Target, the flagellar protein from Aneurinibacillus (possibly one domain of it): MSFDVSNCPRCGRLFRKVRQNVCPSCVKEIDQEYEKVYKFMRKKENRSCNVHDLSEATGVSINQITMFILEGRLSIENNPNMSYPCRSCGGPIRSGSICEKCAGNLKKIASYMKEDEQKRQEEAERRKREQSALYRSGHNE

Starting nanobody, numbered sequentially along the chain shown: QVQLVESGGGLVQAEGSLRLSCLVSGDVPRLNFIGWYRQAPGKQREFVARILGSGRIDYADSVRGRFTISKDNSKKTLYLQMGSLQPEDTAVYYCRLYQGDEYWGQGTQVTVSS

Structure prediction before any mutation:
Amino acid sequence: MSFDVSNCPRCGRLFRKVRQNVCPSCVKEIDQEYEKVYKFMRKKENRSCNVHDLSEATGVSINQITMFILEGRLSIENNPNMSYPCRSCGGPIRSGSICEKCAGNLKKIASYMKEDEQKRQEEAERRKREQSALYRSGHNE
Amino acid sequence: QVQLVESGGGLVQAEGSLRLSCLVSGDVPRLNFIGWYRQAPGKQREFVARILGSGRIDYADSVRGRFTISKDNSKKTLYLQMGSLQPEDTAVYYCRLYQGDEYWGQGTQVTVSS
């Protein structure tokens, strides 16, 4: 029998990891938390609540609520004041995993890195040509 | 264990006033996300007013301007001051608390005569 033994990322307990990323007791707790969140969200008077109201009412962490949304288990389409933290900056978003500002910053950084790589490649090619020319000329000396 | 007990209901004439109280007992450090609902005979239970954890107060459109919700954390008591009462306000009024779970009181009867 060959199974991985891992620490549960949620509770820290050792468990035999077969298919799940968290231990069986945490799976059960997460399912119970989902039921509380679902019950809260389906009530008409709670439609205007934000994520802090939901978290306080149910006792479920904003991080866990965010995971339900990102996993597709929980829809916020009909809850206009419901937002969750951007994974990069923590600012409120209603779709995706990072906000438009953080997405734009990543694009900017990627562009600078591509530009810098192109400059290094051009410099390396120029030095290669100079070294070849110098080698040929150095034989006459 | 958490328990909610409503009081202050009774019979009142139209245009009159009543003040409802909800005493919360048990392990409840602060009265956050607590409110009032009501149920008239033959109708579904409907939202009346609530106080959220942020301190934001929500009212149903039918009671806005006539009812005032407030709380006293030291006395663990939620209040509903009802003014300009009309016969359509006749209902059993329930207190509800969210704290990890949903808790309800048994209700207090309000009857508004014309």

All structures and effects described here come from computation, with outcomes judged from modelled interfaces; none has been measured at the bench.

## Candidate 1: N32R

The first candidate places arginine at binder position 32, in CDR1. The edit is predicted to strengthen binding, and it is carried forward into the baseline. In the starting model, Asn32 hydrogen-bonds to target Glu56. Arg32 instead packs on Glu56 and forms a salt bridge with it. A positive charge facing an acidic residue probably accounts for the gain. Binder Gly100 and Asp101 also pick up backbone hydrogen bonds with target Glu56 and Ala57, respectively.

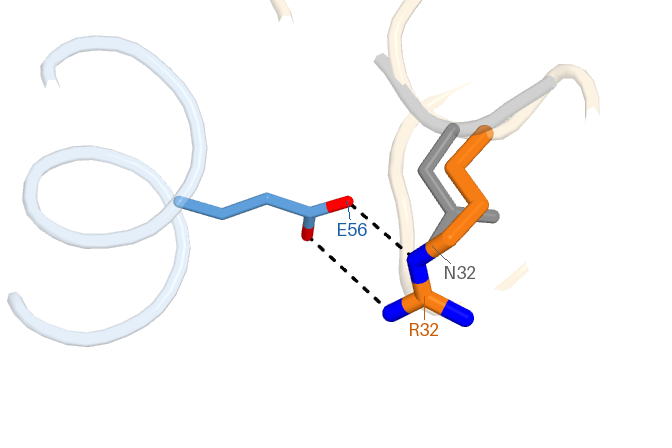
N32R beside target Glu56, with the old side chain in gray, the new one in orange and the target's residues in blue. In every panel, a dashed line is a polar contact in that particular model; the description keeps to bonds found in a majority of the models.

## Candidate 2: Y98W

Here the CDR3 tyrosine at position 98 becomes tryptophan. Predicted affinity is far lower, so the baseline stays as it was. Tyr98 packs on target Phe40 and Ala57; Trp98 keeps both contacts and adds Lys39. Elsewhere, two new salt bridges form, binder Arg96 with target Glu45 and binder Asp101 with target Lys39. Yet Gly100 loses its backbone hydrogen bonds to target Lys36 and Glu56, and binder Arg56 loses one to target Ser48. The larger ring may disturb the surrounding fit more than its extra contact repays.

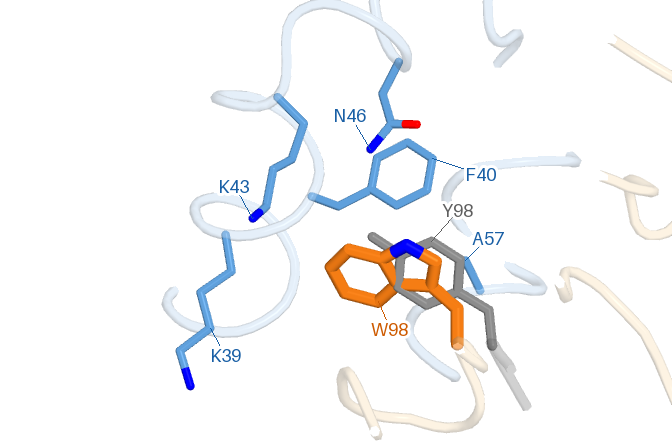
Y98W among target residues Lys39, Phe40, Lys43, Asn46 and Ala57.

## Candidate 3: Y98I/D101F

Two CDR3 edits arrive together: isoleucine at 98 and phenylalanine at 101. The pair is predicted to be strongly deleterious, and neither edit is kept. In the baseline, Tyr98 packs on target Phe40 and Ala57, while the backbone of Asp101 hydrogen-bonds with that of Ala57. For the variant, the modelling gives no reliable placement, so its new contacts cannot be read. Both edits introduce hydrophobic side chains in place of more polar ones, which may suit this site poorly, but their effects cannot be separated.

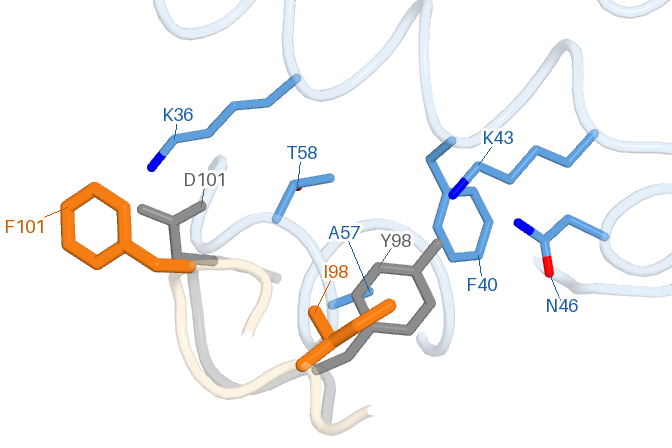
Y98I/D101F laid onto the earlier design's pose, near target Lys36, Phe40, Lys43, Asn46, Ala57 and Thr58.

## Candidate 4: F33Y/Y98F

This candidate adds a hydroxyl at CDR1 position 33 and removes one at CDR3 position 98. It underperforms the baseline badly in silico and is set aside. Phe33 normally packs on target Phe40, Asp53 and Ala57, next to Tyr98, which shares Phe40 and Ala57. The altered pair yields no dependable pose. Aromatic rings remain at both positions, so a ring alone does not seem to be enough; which hydroxyl change matters more is left open.

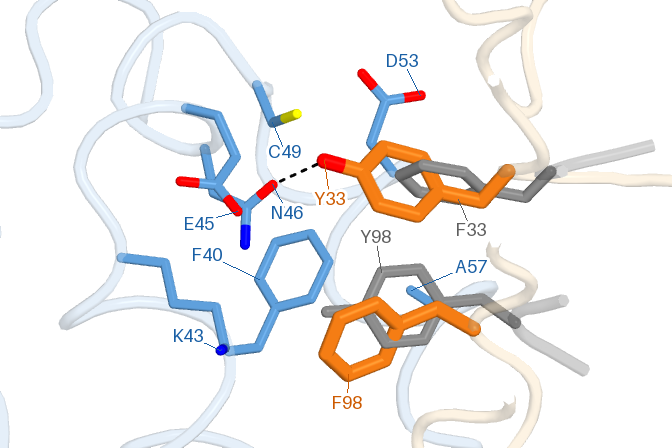
F33Y/Y98F among target residues Phe40, Lys43, Glu45, Asn46, Cys49, Asp53 and Ala57.

## Candidate 5: Y98E/E102W

In CDR3, glutamate replaces Tyr98 and tryptophan replaces Glu102. The combination is expected to hurt binding greatly, leaving the baseline unchanged. Before the edits, Tyr98 packs on target Phe40 and Ala57, and Glu102 forms a salt bridge with target Lys43. Afterwards the binder sits differently on the target: Glu98 hydrogen-bonds to Ser61, while Trp102 packs on Pro9, Arg10 and Val22. Losing both an aromatic contact and a charge pair plausibly releases the original arrangement, though the share of each edit is unknown.

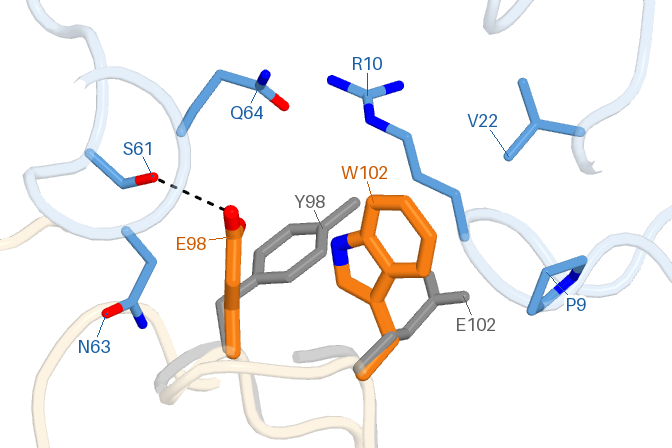
Y98E/E102W with the old binder laid onto the new pose, near target Pro9, Arg10, Val22, Ser61, Asn63 and Gln64.

## Candidate 6: Y98A/D101Y

Alanine now takes position 98 and tyrosine position 101, both in CDR3. Predicted binding is much weaker, and the baseline stands. The original Tyr98 covers target Phe40 and Ala57; alanine is too small to offer a comparable surface. Tyr101 supplies an aromatic ring three positions later, but the model does not settle on a trustworthy complex. Moving the ring along the loop therefore does not appear to compensate, although the two effects remain entangled.

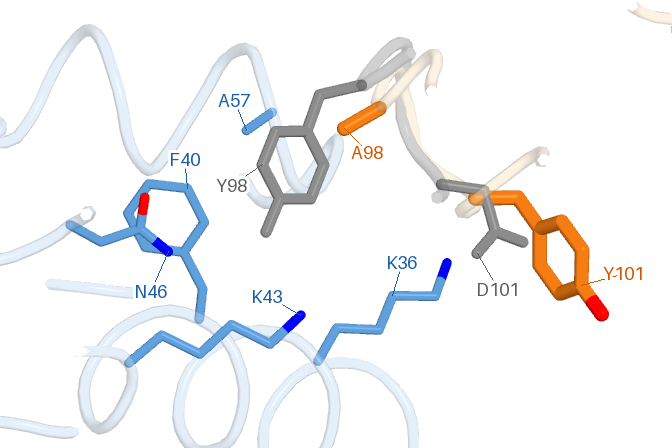
Y98A/D101Y near target Lys36, Phe40, Lys43, Asn46 and Ala57.

## Candidate 7: R50Q/G53P

Two CDR2 residues change: Arg50 to glutamine and Gly53 to proline. Together they outperform the baseline in silico, and both are carried forward. The side chain of Arg50 hydrogen-bonds to the backbone of target Glu45 and to Asn46, and packs on Glu45. Gln50 retains only the bond to the Glu45 backbone. At position 53, glycine makes marginal contact with target Glu56, whereas proline packs on Asp53 and Glu56. That added surface may outweigh what is lost at 50, but neither edit is tested alone here.

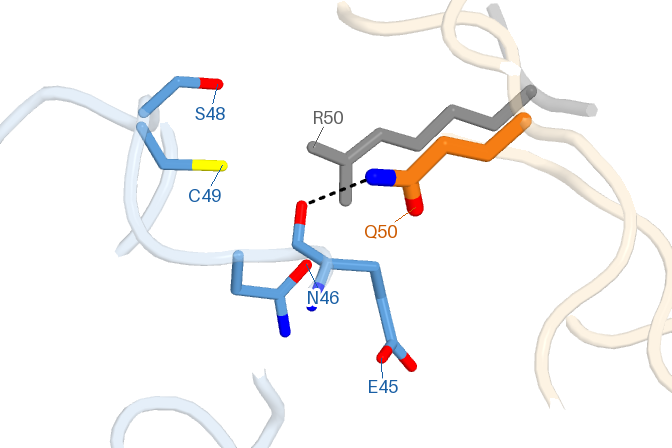
The R50Q part of the pair, near target Glu45, Asn46, Ser48 and Cys49.

## Candidate 8: Q50N/G100Y

Asparagine replaces the new Gln50 in CDR2, and tyrosine replaces Gly100 in CDR3. Predicted affinity is far lower; the baseline does not move. Gln50's bond to the Glu45 backbone disappears, leaving Asn50 only a glancing contact. The backbone at position 100 trades its hydrogen bonds with target Lys36, Glu56 and Ala57 for one to Lys39. As the pose shifts, Phe33 leaves target Asp53 and Ala57 for Asn46 and Cys49, and Arg32 no longer packs on Glu56. A bulky side chain at 100 could force this shift, but the shorter residue at 50 may contribute.

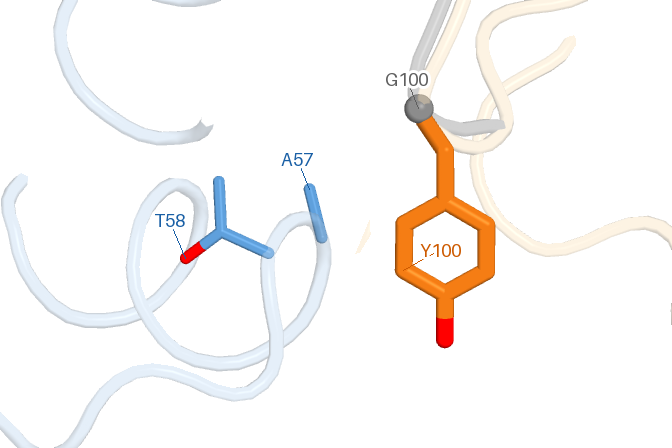
The G100Y part of the pair, with the old binder laid onto the new pose, near target Ala57 and Thr58.

## Candidate 9: Q99R

CDR3 position 99 goes from glutamine to arginine. The edit is predicted to be neutral, and the baseline is retained. Both side chains lie at the edge of the interface, with only slight contact to target Glu56 and Ala57. Although arginine could in principle pair with Glu56, no salt bridge appears in the model, which fits the lack of effect.

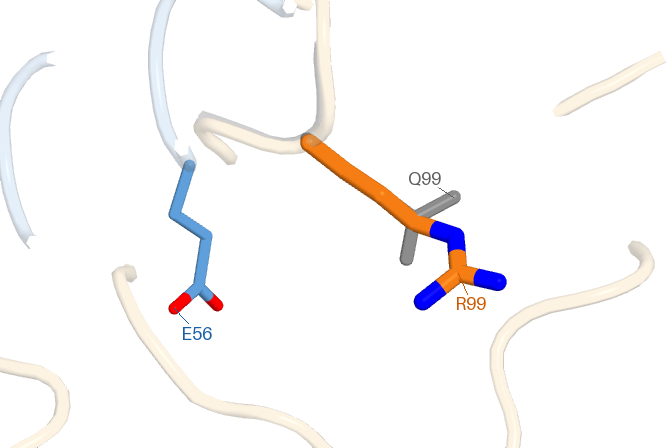
Q99R beside target Glu56.

## Candidate 10: Y98L

Leucine replaces Tyr98, this time with no accompanying edit. The change is predicted to be highly deleterious and is not adopted. In the current baseline, Tyr98 packs on target Phe40 and Ala57 and hydrogen-bonds to Lys43 and Asn46. Leucine is hydrophobic but has neither an aromatic ring nor a hydrogen-bonding group, so it cannot reproduce that mixed role. No convincing pose emerges for the variant.

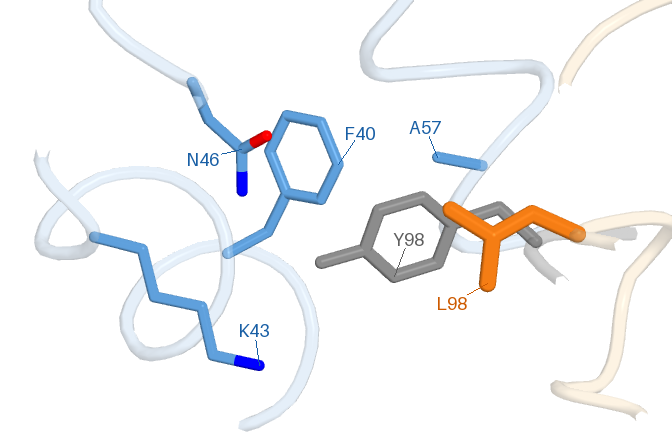
Y98L among target residues Phe40, Lys43, Asn46 and Ala57.

## Candidate 11: P53E

At CDR2 position 53, proline gives way to glutamate. This single edit is predicted to weaken binding sharply, so proline stays. Pro53 packs on target Asp53 and Glu56. Glu53 still packs on Glu56 and gains a backbone hydrogen bond to Asp53, and nearby Leu52 and Arg56 of the binder also find new contacts. However, the added negative charge lies close to two target acids, and repulsion is the likely cost.

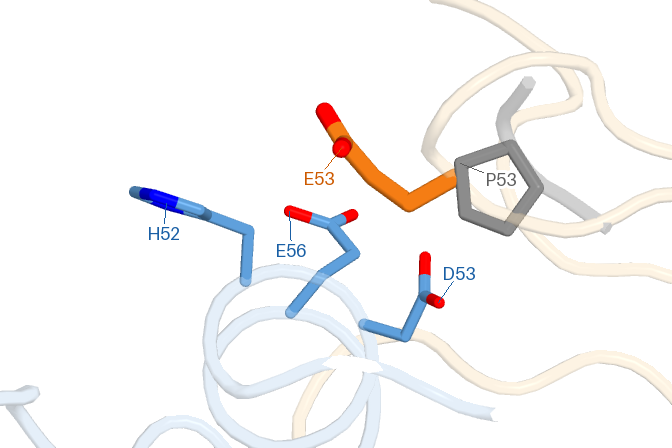
P53E near target His52, Asp53 and Glu56.

## Candidate 12: D101I

Isoleucine replaces Asp101 in CDR3. The candidate fares far worse than the baseline in silico, and aspartate is kept. Asp101's backbone hydrogen bond with target Ala57 vanishes, leaving Ile101 with little contact there. The neighbouring Gly100 also loses its backbone bond to target Lys36. The hydrophobic, branched side chain may favor a loop shape that fits this backbone pairing less well.

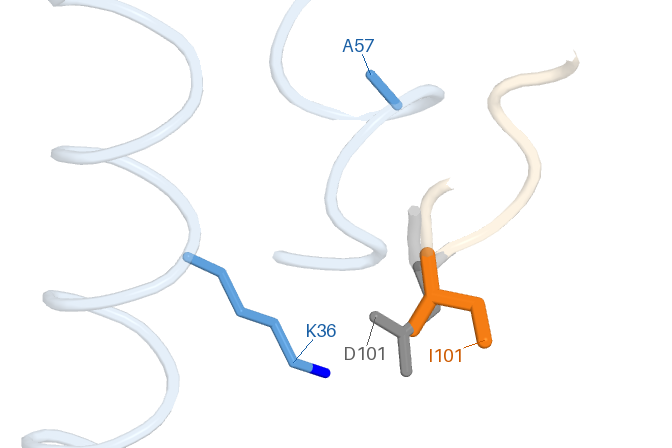
D101I near target Lys36 and Ala57.

## Candidate 13: G100S

Serine takes the place of Gly100 in CDR3. Predicted affinity is essentially unchanged, and the baseline keeps its glycine. Every backbone hydrogen bond at this position survives, to target Lys36, Glu56 and Ala57. Serine is small, which probably lets the loop hold its position, and its hydroxyl adds no modelled contact.

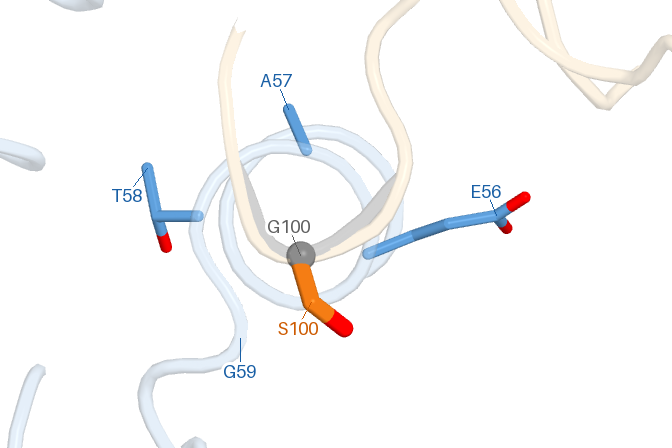
G100S near target Glu56, Ala57, Thr58 and Gly59.

## Candidate 14: F33L/D58A

Leucine replaces Phe33 in CDR1, and alanine replaces Asp58 in CDR2. The pair is expected to hurt binding severely, and the baseline remains in place. Phe33 packs on target Phe40, Asp53 and Ala57, while Asp58 only grazes Glu45 and Ser48. The variant has no well-defined pose. Loss of the aromatic ring is the more plausible cause, given how little Asp58 touches, but the pairing prevents a firm assignment.

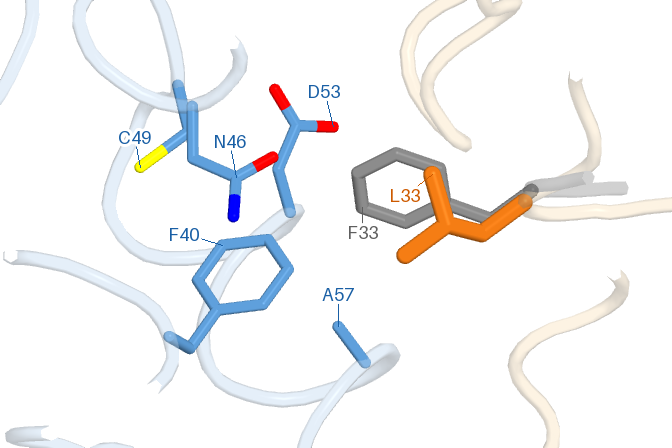
The F33L part of the pair, among target residues Phe40, Asn46, Cys49, Asp53 and Ala57.

## Candidate 15: D101T

Threonine now stands in for Asp101 in CDR3. The edit is predicted to be strongly deleterious, and aspartate is retained. Unlike isoleucine, threonine keeps the backbone hydrogen bond with target Ala57, so the listed contacts do not explain the drop. The loss of aspartate's negative charge is one possible factor, but nothing in the model confirms it.

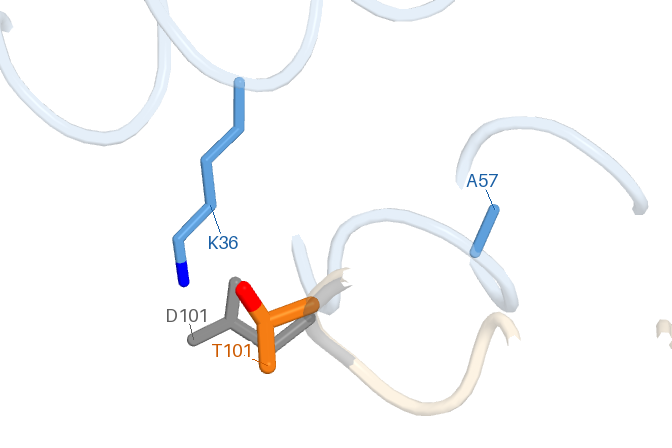
D101T near target Lys36 and Ala57.

## The resulting design

The overall best is the baseline carrying N32R/R50Q/G53P, predicted to bind far more strongly than the starting nanobody: QVQLVESGGGLVQAEGSLRLSCLVSGDVPRLRFIGWYRQAPGKQREFVAQILPSGRIDYADSVRGRFTISKDNSKKTLYLQMGSLQPEDTAVYYCRLYQGDEYWGQGTQVTVSS

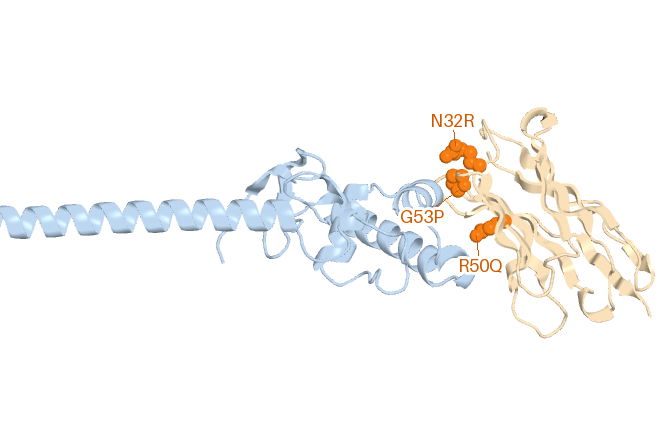
The whole final complex, with the target in pale blue, the binder in pale orange and the side chains that differ from the start as orange spheres.

## What this target wants from a binder

The predictions favor a nanobody that answers the target's acidic patch, Asp53 and Glu56, with a positive charge at position 32 and a compact, uncharged proline at 53. Glutamate at 53 is best avoided. Glutamine at 50 is acceptable alongside that proline, though its own effect is unproven.

Position 98 carries much of the interface. It calls for tyrosine, which combines an aromatic face for Phe40 and Ala57 with hydrogen bonds to Lys43 and Asn46. Tryptophan and leucine each fail alone, and the other replacements fail in combinations. Phenylalanine at 33 also looks important, but both of its replacements were tested with a second edit.

In CDR3, position 100 favors a small residue, glycine or serine, that preserves the backbone hydrogen bonds; tyrosine there is suspect. Aspartate at 101 is worth keeping, even though its contacts do not fully show why. Glu102 offers a sensible charge partner for Lys43, but its value has not been isolated. Position 99 appears tolerant and promises little gain.